Antibody Fv substitutions against an ExeA-like protein

The site on this ExeA-like protein from Pseudomonadota poses a problem of mixed charge. Acidic and basic side chains lie close together on helices and a connecting loop, with little hydrophobic surface among them, and a binder must compensate for the water they lose when covered. All structures and binding effects here are computational predictions, with no experimental measurement behind them.

Target: MLIGYLTGEKPVSAELVESVLSRQLDDLEPTLTRHGYRIKDLVEQFDAKPTEIKALFSNALDPVRAAELRDKMLAAGLPI

Starting Fv: VH: QITLKESGPTLVKPTQTLTLTCTFSGFSLSEKYVGISWIRQPPGKALEWLASILSDDRKYYNPSLKSRLTVTKDTSKNQVVLTMTNMDPVDTATYYCARGYRHRADYWGQGTLVTVSS VL: DIQMTQSPSSLSTSVGDRVTITCRASQDIMIYLAWYQQKPGKAPKLLIYDATSLQSGVASRFSGSGSGTDFTFTISSLQPEDVATYFCQQYADYLETFGQGTKLEIK

Backbone model:
């Protein structure tokens, strides 16, 4: 179900370049929310704790764990 | 058909290290979303979570006890081992292992009472 | 740390009565709360998970409601075999915490 959201949202444009830069700044919660990803969805898909996802969004998660989650999200095709 | 059983000493002396083994059947720690948690309950008191180990080898420890706890797994033997150092009489409790599925404890062992005294 | 405060600490009521137990979390835990039953001398048994979902094989008289910080566990009609201590547990955080329990007795 999450894959369907990803495939419908990405034109190749200056907006795509800006979206990539936004992900690199580690403030992707608005982008994921806009594409329909709730915390519950991320918890289930990535077998994470809700507080981990909240900490990831606020740049408060342990860096090793944060990288692990971001890598899993990128591998699954999330717009981050 | 899922079962878990705690084994180890029932009496330890202060300062000794406690080693408990959880032996389980009916599932494998190679299964997705699965883990083993250790929880204790002092007589007449609330449950206290100690540690968890997940099928993907993530480990979590209660911060108040982290320096004293180690959890390991042997997937081929269907075993998880808890080690707790520097035991004290306040650590007297029934110790449980439980299967976690998506982080909730859906099956529990019968528990083993561990008494810490001189 | 997320503290779980359970109320009441004990309850004595009659067979057939409706029983209500509450848990309050010190922080928003969304839906990530479970309810357990523990009979004397036995390990806890999972009854409700994700605040409202009934565990397989659990009688339908047990139910849960709530989200966020305030949660309620209900037994619609108390049976003699329901004498036990009931615990809530949050698993929204990696440091999982339990309520102190509610001892339920029959008058």
């Amino acid at each position: 179900m999450l894959i369907g959201y990803l495939t419908g949202e990405k034109p190749v444009s200056a907006e795509l370049v800006e979206s990539v830069l936004s992900r690199q700044l580690d403030d992707l919660e608005p982008t994921l929310t806009r594409h329909g990803y709730r915390i519950k969805d991320l918890v289930e898909q990535f077998d994470a704790k809700p507080t981990e996802i909240k900490a990831l969004f606020s740049n408060a998660l342990d860096p090793v764990r944060a990288a692990e989650l971001r890598d899993k999200m990128l591998a699954a095709g999330l717009p981050i | 058909q899922i079962t878990l059983k705690e084994s180890g000493p029932t009496l330890v002396k202060p300062t000794q290290t406690l080693t408990l083994t959880c032996t389980f059947s009916g599932f494998s720690l190679s299964e997705k979303y699965v883990g083993i948690s250790w929880i204790r309950q002092p007589p007449g008191k609330a449950l206290e979570w100690l540690a968890s180990i997940l099928s993907d080898d993530r480990k979590y420890y209660n911060p108040s006890l982290k320096s004293r706890l180690t959890v390991t797994k042997d997937t081929s033997k269907n075993q998880v081992v808890l080690t707790m150092t520097n035991m004290d009489p306040v650590d007297t409790a029934t110790y449980y292992c439980a299967r976690g599925y998506r982080h909730r404890a859906d099956y529990w062992g019968q528990g083993t009472l561990v008494t810490v005294s001189s | 740390d997320i503290q779980m405060t359970q109320s009441p600490s004990s309850l004595s009521t009659s067979v057939g009565d409706r029983v209500t137990i509450t848990c309050r979390a010190s922080q928003d835990i969304m839906i990530y709360l479970a309810w357990y039953q523990q009979k004397p001398g036995k390990a806890p048994k999972l009854l409700i998970y994700d605040a409202t979902s009934l565990q397989s094989g659990v009688a339908s008289r047990f139910s849960g409601s709530g989200s966020g910080t305030d949660f309620t566990f209900t037994i619609s009609s108390l049976q003699p075999e329901d004498v036990a201590t009931y615990f809530c547990q949050q698993y929204a955080d990696y440091l999982e915490t339990f309520g102190q329990g509610t001892k339920l007795e029959i008058k």

Numbering is sequential along each chain, rather than by an antibody scheme. Binder residues are marked heavy or light; all others belong to the target.

Initially, the heavy chain gathers around D47 in the target loop. The light chain covers I39, V43 and P50, hydrogen-bonds to T51, and pairs acidic side chains with K49 and K54.

1. Heavy H103I with light M30Y is strongly disfavored by the calculation relative to the starting design. Heavy H103 in CDR-H3 originally hydrogen-bonds to D47 and rests against K49, while light M30 in CDR-L1 touches I39. The variant has no reliable pose. Isoleucine cannot supply that hydrogen bond, and tyrosine is less pliable than methionine, so either could be responsible.

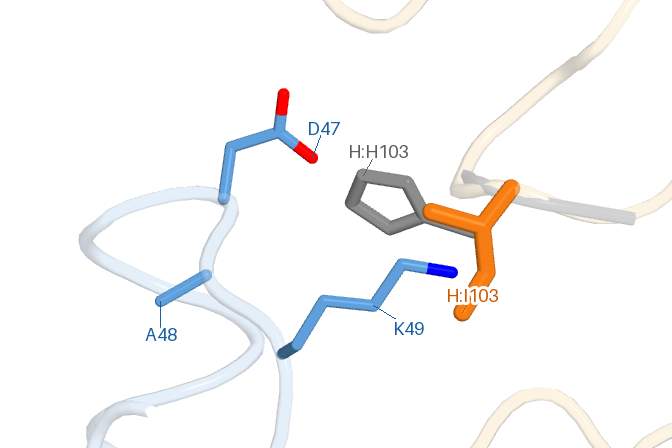
Heavy H103I is overlaid on the earlier pose, with the old side chain gray, the new one orange, and target D47, A48 and K49 blue. Dashes in these pictures mark polar contacts in a single prediction; some don't hold up in repeat predictions, and the text doesn't count them.

2. Light D28E reduces predicted binding. The CDR-L1 aspartate forms a salt bridge with K54, and with glutamate the complex becomes uncertain. Charge is conserved, which suggests that the extra methylene misplaces the carboxylate.

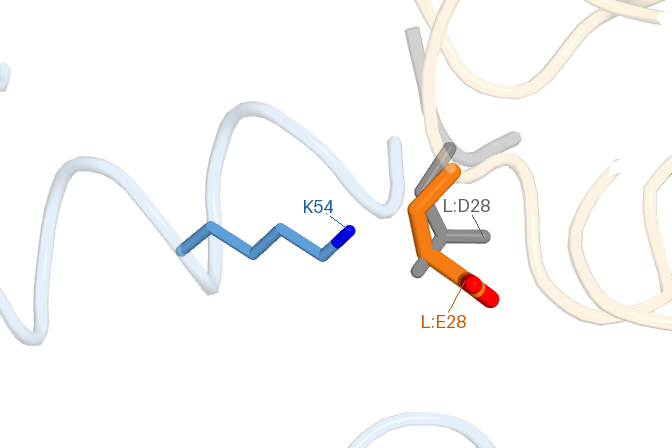
Light D28E is shown with target K54.

3. Heavy Y33H, heavy R58N and light Y32E are together disfavored. Beforehand, heavy Y33 lies against D47, heavy R58 grips its carboxylate and backbone, and light Y32 covers V43 and P50. No dependable pose emerges. Losing a salt bridge and putting charge against nonpolar surface are both plausible costs.

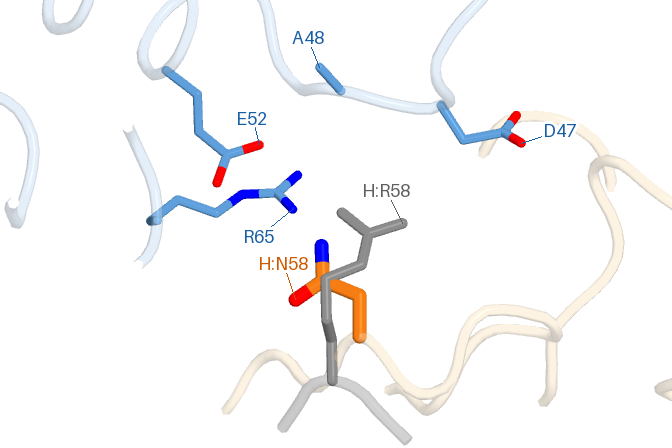
Heavy R58N is shown with target D47, E52 and R65.

4. With light A92L, predicted binding is sharply reduced. This CDR-L3 alanine sits against P50 while its backbone hydrogen-bonds to T51. Leucine may be too bulky for so close an approach, though its placement is unresolved.

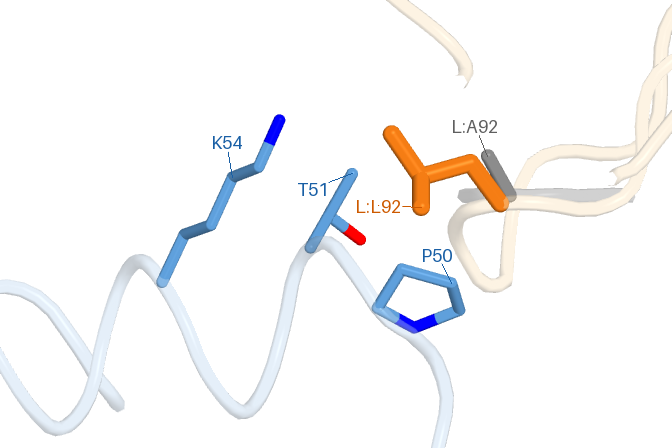
Light A92L is overlaid on the earlier pose beside target P50, T51 and K54.

5. The calculation strongly disfavors heavy R58K. Lysine keeps the charge at this CDR-H2 position, but the variant cannot be placed confidently. Arginine's branched guanidinium is probably better able to engage the side chain and backbone of D47 at once.

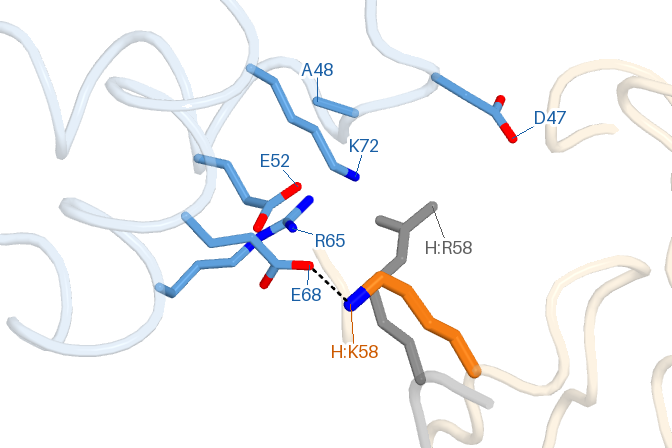
Heavy R58K is shown with target D47, E52 and R65.

6. Heavy R58L reduces predicted binding. Leucine can reproduce neither polar interaction with D47, and the pose is uncertain. The contacts do not explain why it costs less than lysine.

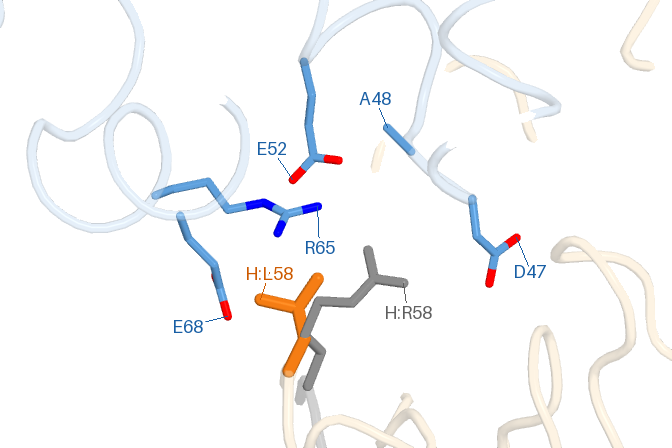
Heavy R58L is shown with target D47, E52 and R65.

7. Heavy K32F with heavy Y33R improves predicted binding, giving the best design so far. In CDR-H1, phenylalanine meets D47 where lysine had no steady partner. Arginine retains the tyrosine's contact with D47 and adds a salt bridge to E44 and a hydrogen bond to its backbone. Salt bridges also appear from heavy D56 to K72, heavy R58 to E52, and heavy R102 to E44, the last replacing a backbone hydrogen bond. Better charge pairing seems likely, but neither substitution is tested alone.

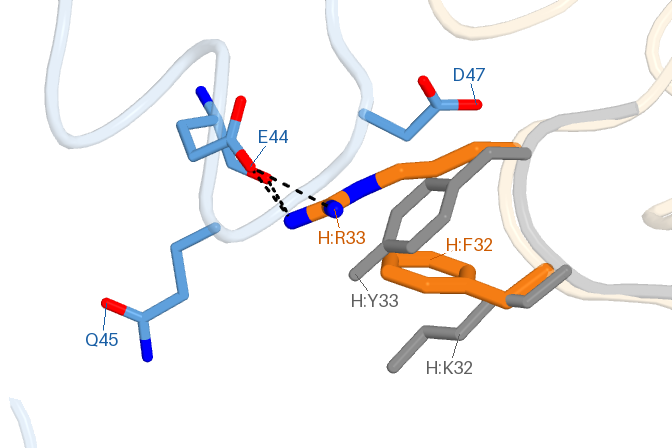
Heavy Y33R and heavy K32F are shown with target E44, Q45 and D47.

8. Heavy R58S plus light Y91G is strongly disfavored. The arginine's bridges to D47 and E52 are beyond serine's chemistry, and glycine may loosen the CDR-L3 backbone that hydrogen-bonds to K49. There is no trustworthy pose to check either idea.

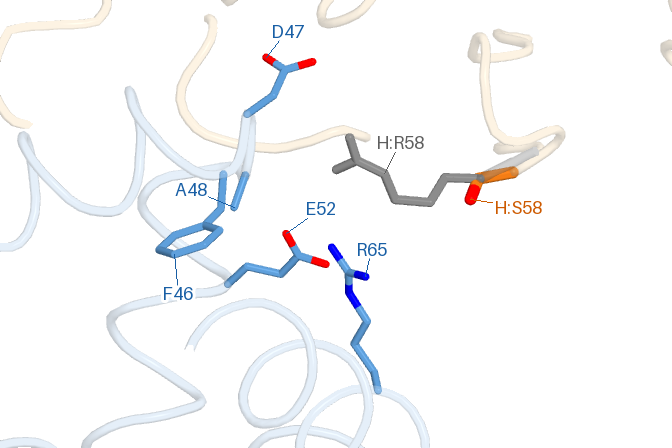
Heavy R58S is shown with target D47, E52 and R65.

9. Heavy G35A, heavy I36V and light I31F are favored by the calculation, and all carry forward. The CDR-L1 phenylalanine reaches K40, whereas isoleucine had no lasting contact. Neither substituted heavy residue steadily touches the target, though heavy H103 gains contact with A48 and loses a hydrogen bond to the D47 backbone. An aromatic face suits lysine's long side chain, but the heavy substitutions could also contribute indirectly.

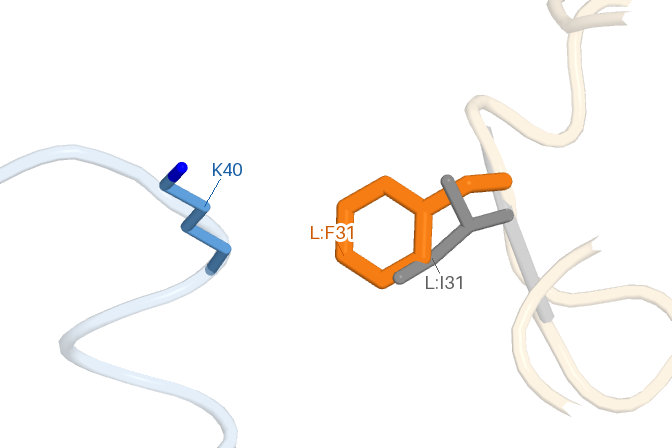
Light I31F is shown with target K40.

10. Heavy R102Y lowers predicted binding. Tyrosine still touches E44 from CDR-H3 but cannot form arginine's salt bridge, and heavy R33 loses its own bridge to E44. This glutamate appears to need charge pairing more than covering.

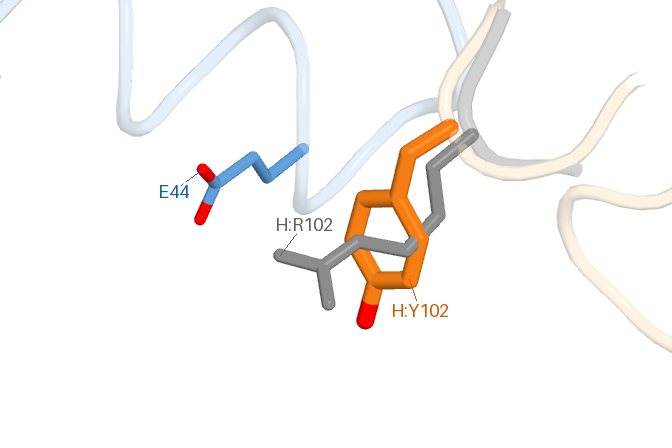
Heavy R102Y is shown with target E44.

11. On its own, heavy R58N is disfavored. Asparagine hydrogen-bonds to E68, apparently a poor exchange for arginine's salt bridges to D47 and E52 and its hold on the D47 backbone.

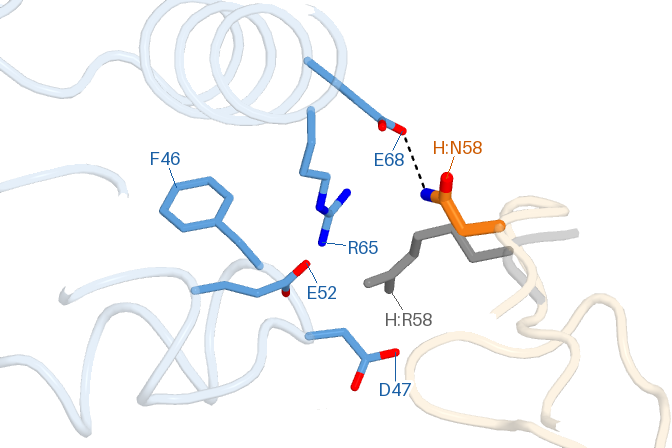
Heavy R58N is shown with target D47, E52 and E68.

12. Heavy F32L, heavy R58N and light Y94T leave predicted binding about unchanged, and are not kept. Both heavy positions release D47. In CDR-L3, threonine stays against K49 and E52 but lacks tyrosine's hydrogen bond to E52, and light Y91 loses its bond to K49. Heavy Y60 now engages K49 and E52, and heavy R33 settles against E44. These gains may compensate, though the contacts do not clearly explain why asparagine is tolerated here.

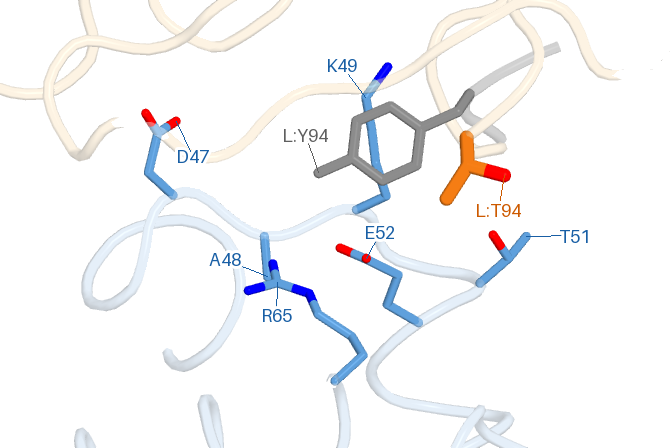
Light Y94T is shown with target K49, E52 and R65.

13. Heavy R58D greatly reduces predicted binding. Aspartate pairs with R65 and K72 instead of D47 and E52, and sits near the like-charged E68. Heavy Y60 gains contacts, but heavy F32 loses D47, light F31 loses K40, and light Y91 loses K49. The new salt bridges seem to come at the expense of the wider fit.

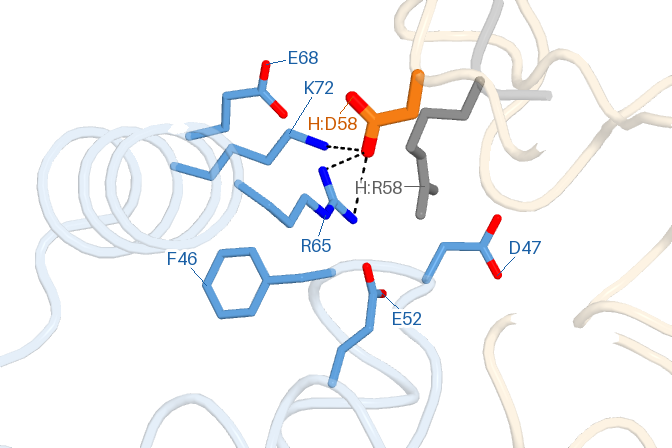
Heavy R58D is shown with target D47, R65, E68 and K72.

14. The calculation favors heavy L54Y, which joins the best design so far. The CDR-H2 leucine only grazes D47, and tyrosine only brushes D47 and K49. Light Y94 gains a hydrogen bond to R65, while heavy R58 gives up its E52 bridge and its packing against R65. The benefit may come from this rearrangement, since the direct contacts explain little.

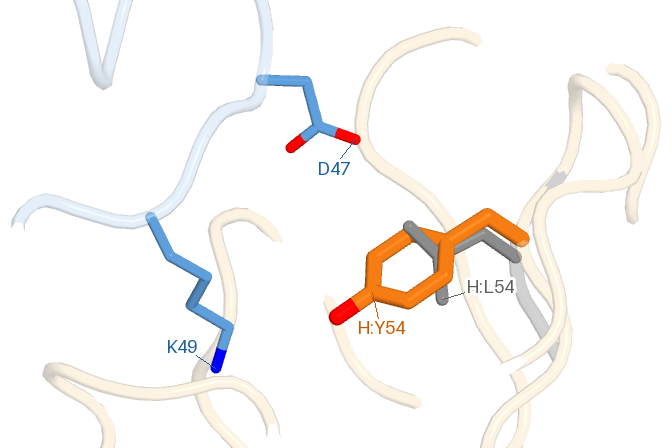
Heavy L54Y is shown with target D47 and K49.

15. Light D28W, light Y32F and light Y94K sharply reduce predicted binding. They remove the acid paired with K54, the hydroxyl of the ring covering V43 and P50, and the tyrosine bonded to E52 and R65. With the pose unresolved, the damage cannot be apportioned.

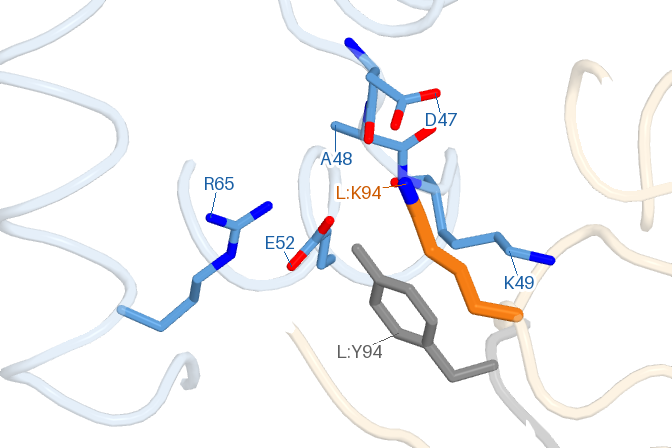
Light Y94K is overlaid on the earlier pose beside target K49, E52 and R65.

16. Heavy F32R, with the reversions heavy R33Y and heavy Y54L, is strongly disfavored. Heavy R32 trades contact with D47 for a hydrogen bond to the Q45 backbone. Heavy Y33 keeps the bond to the E44 backbone but loses the salt bridge, and heavy L54 only skims D47. Contacts with A48, K49 and R65 also lapse elsewhere. Undoing trial 14 probably accounts for part of the loss.

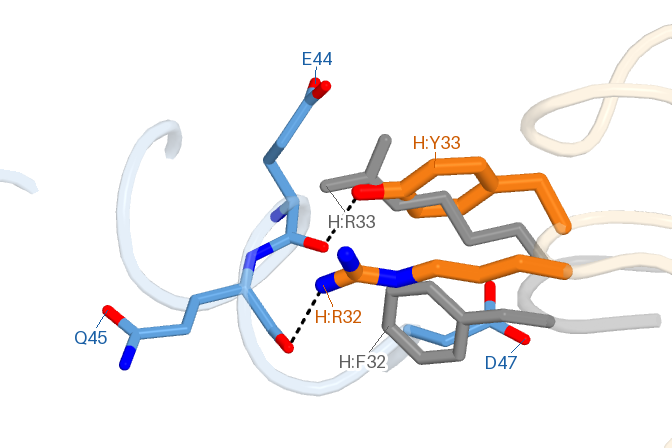
Heavy R33Y and heavy F32R are shown with target E44, Q45 and D47.

17. With heavy E31T and light E96D, predicted binding is reduced. Heavy position 31 has no steady contact in either form. The CDR-L3 aspartate still bridges to K49, but light Y91 and light Y94 lose contacts with that lysine, and heavy Y60 replaces light Y94 in hydrogen-bonding to E52. The shorter acid may draw K49 out of place, although its effect is not isolated.

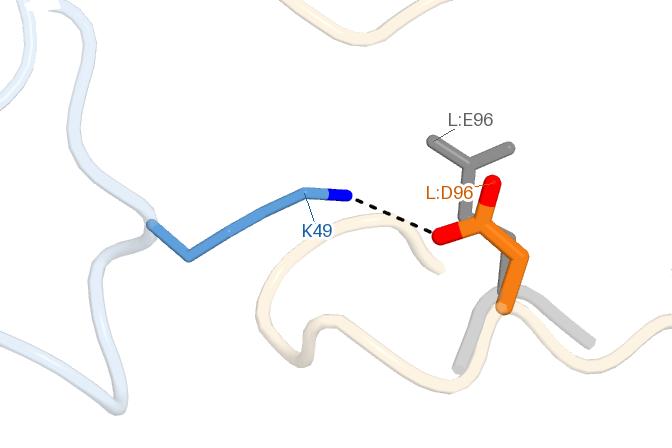
Light E96D is shown with target K49.

18. Heavy H103A, light D93N and light Y94R are strongly disfavored by the calculation. Beforehand, the histidine spans D47, A48 and K49, the aspartate hydrogen-bonds to T51, and the tyrosine engages K49, E52 and R65. No reliable complex is predicted. Alanine may leave a gap over the loop, and arginine may be repelled by K49 and R65.

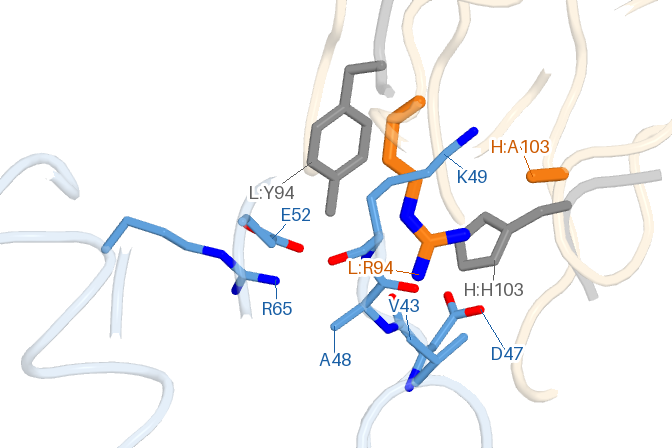
Light Y94R and heavy H103A are overlaid on the earlier pose beside target D47, K49, E52 and R65.

The best design overall comes from trial 14 and carries heavy K32F, Y33R, G35A, I36V and L54Y, plus light I31F. Its interface is confidently modelled, and its predicted binding is greatly improved over the start.

Final Fv: VH: QITLKESGPTLVKPTQTLTLTCTFSGFSLSEFRVAVSWIRQPPGKALEWLASIYSDDRKYYNPSLKSRLTVTKDTSKNQVVLTMTNMDPVDTATYYCARGYRHRADYWGQGTLVTVSS VL: DIQMTQSPSSLSTSVGDRVTITCRASQDIMFYLAWYQQKPGKAPKLLIYDATSLQSGVASRFSGSGSGTDFTFTISSLQPEDVATYFCQQYADYLETFGQGTKLEIK

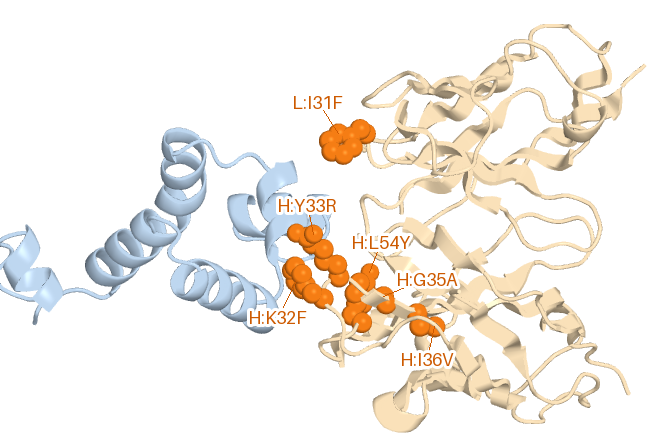
The final complex shows the target in pale blue, the binder in pale orange, and side chains that differ from the start as orange spheres.

The predictions favor a heavy chain that meets the target's acids with cations and hydrogen-bond donors: heavy R33 and R102 at E44, and heavy R58 and H103 at D47. Arginine is preferred to every single substitution tried at heavy 58, although asparagine is tolerated in one combination. The target's lysines take acidic partners, with light D28 at K54, light E96 at K49 and heavy D56 at K72.

Around these charge pairs, the favored design places aromatic rings: heavy F32 and Y54, and light F31, Y32 and Y94. Of these, only heavy Y54 has an individually established predicted benefit. A small residue at light 92 appears to suit the close backbone approach to T51. The predictions argue against adding bulk there, removing the charge at heavy 102, or reversing it at heavy 58. Even substitutions that preserve charge can be disfavored, so reach and hydrogen-bond geometry appear to matter alongside charge at this site.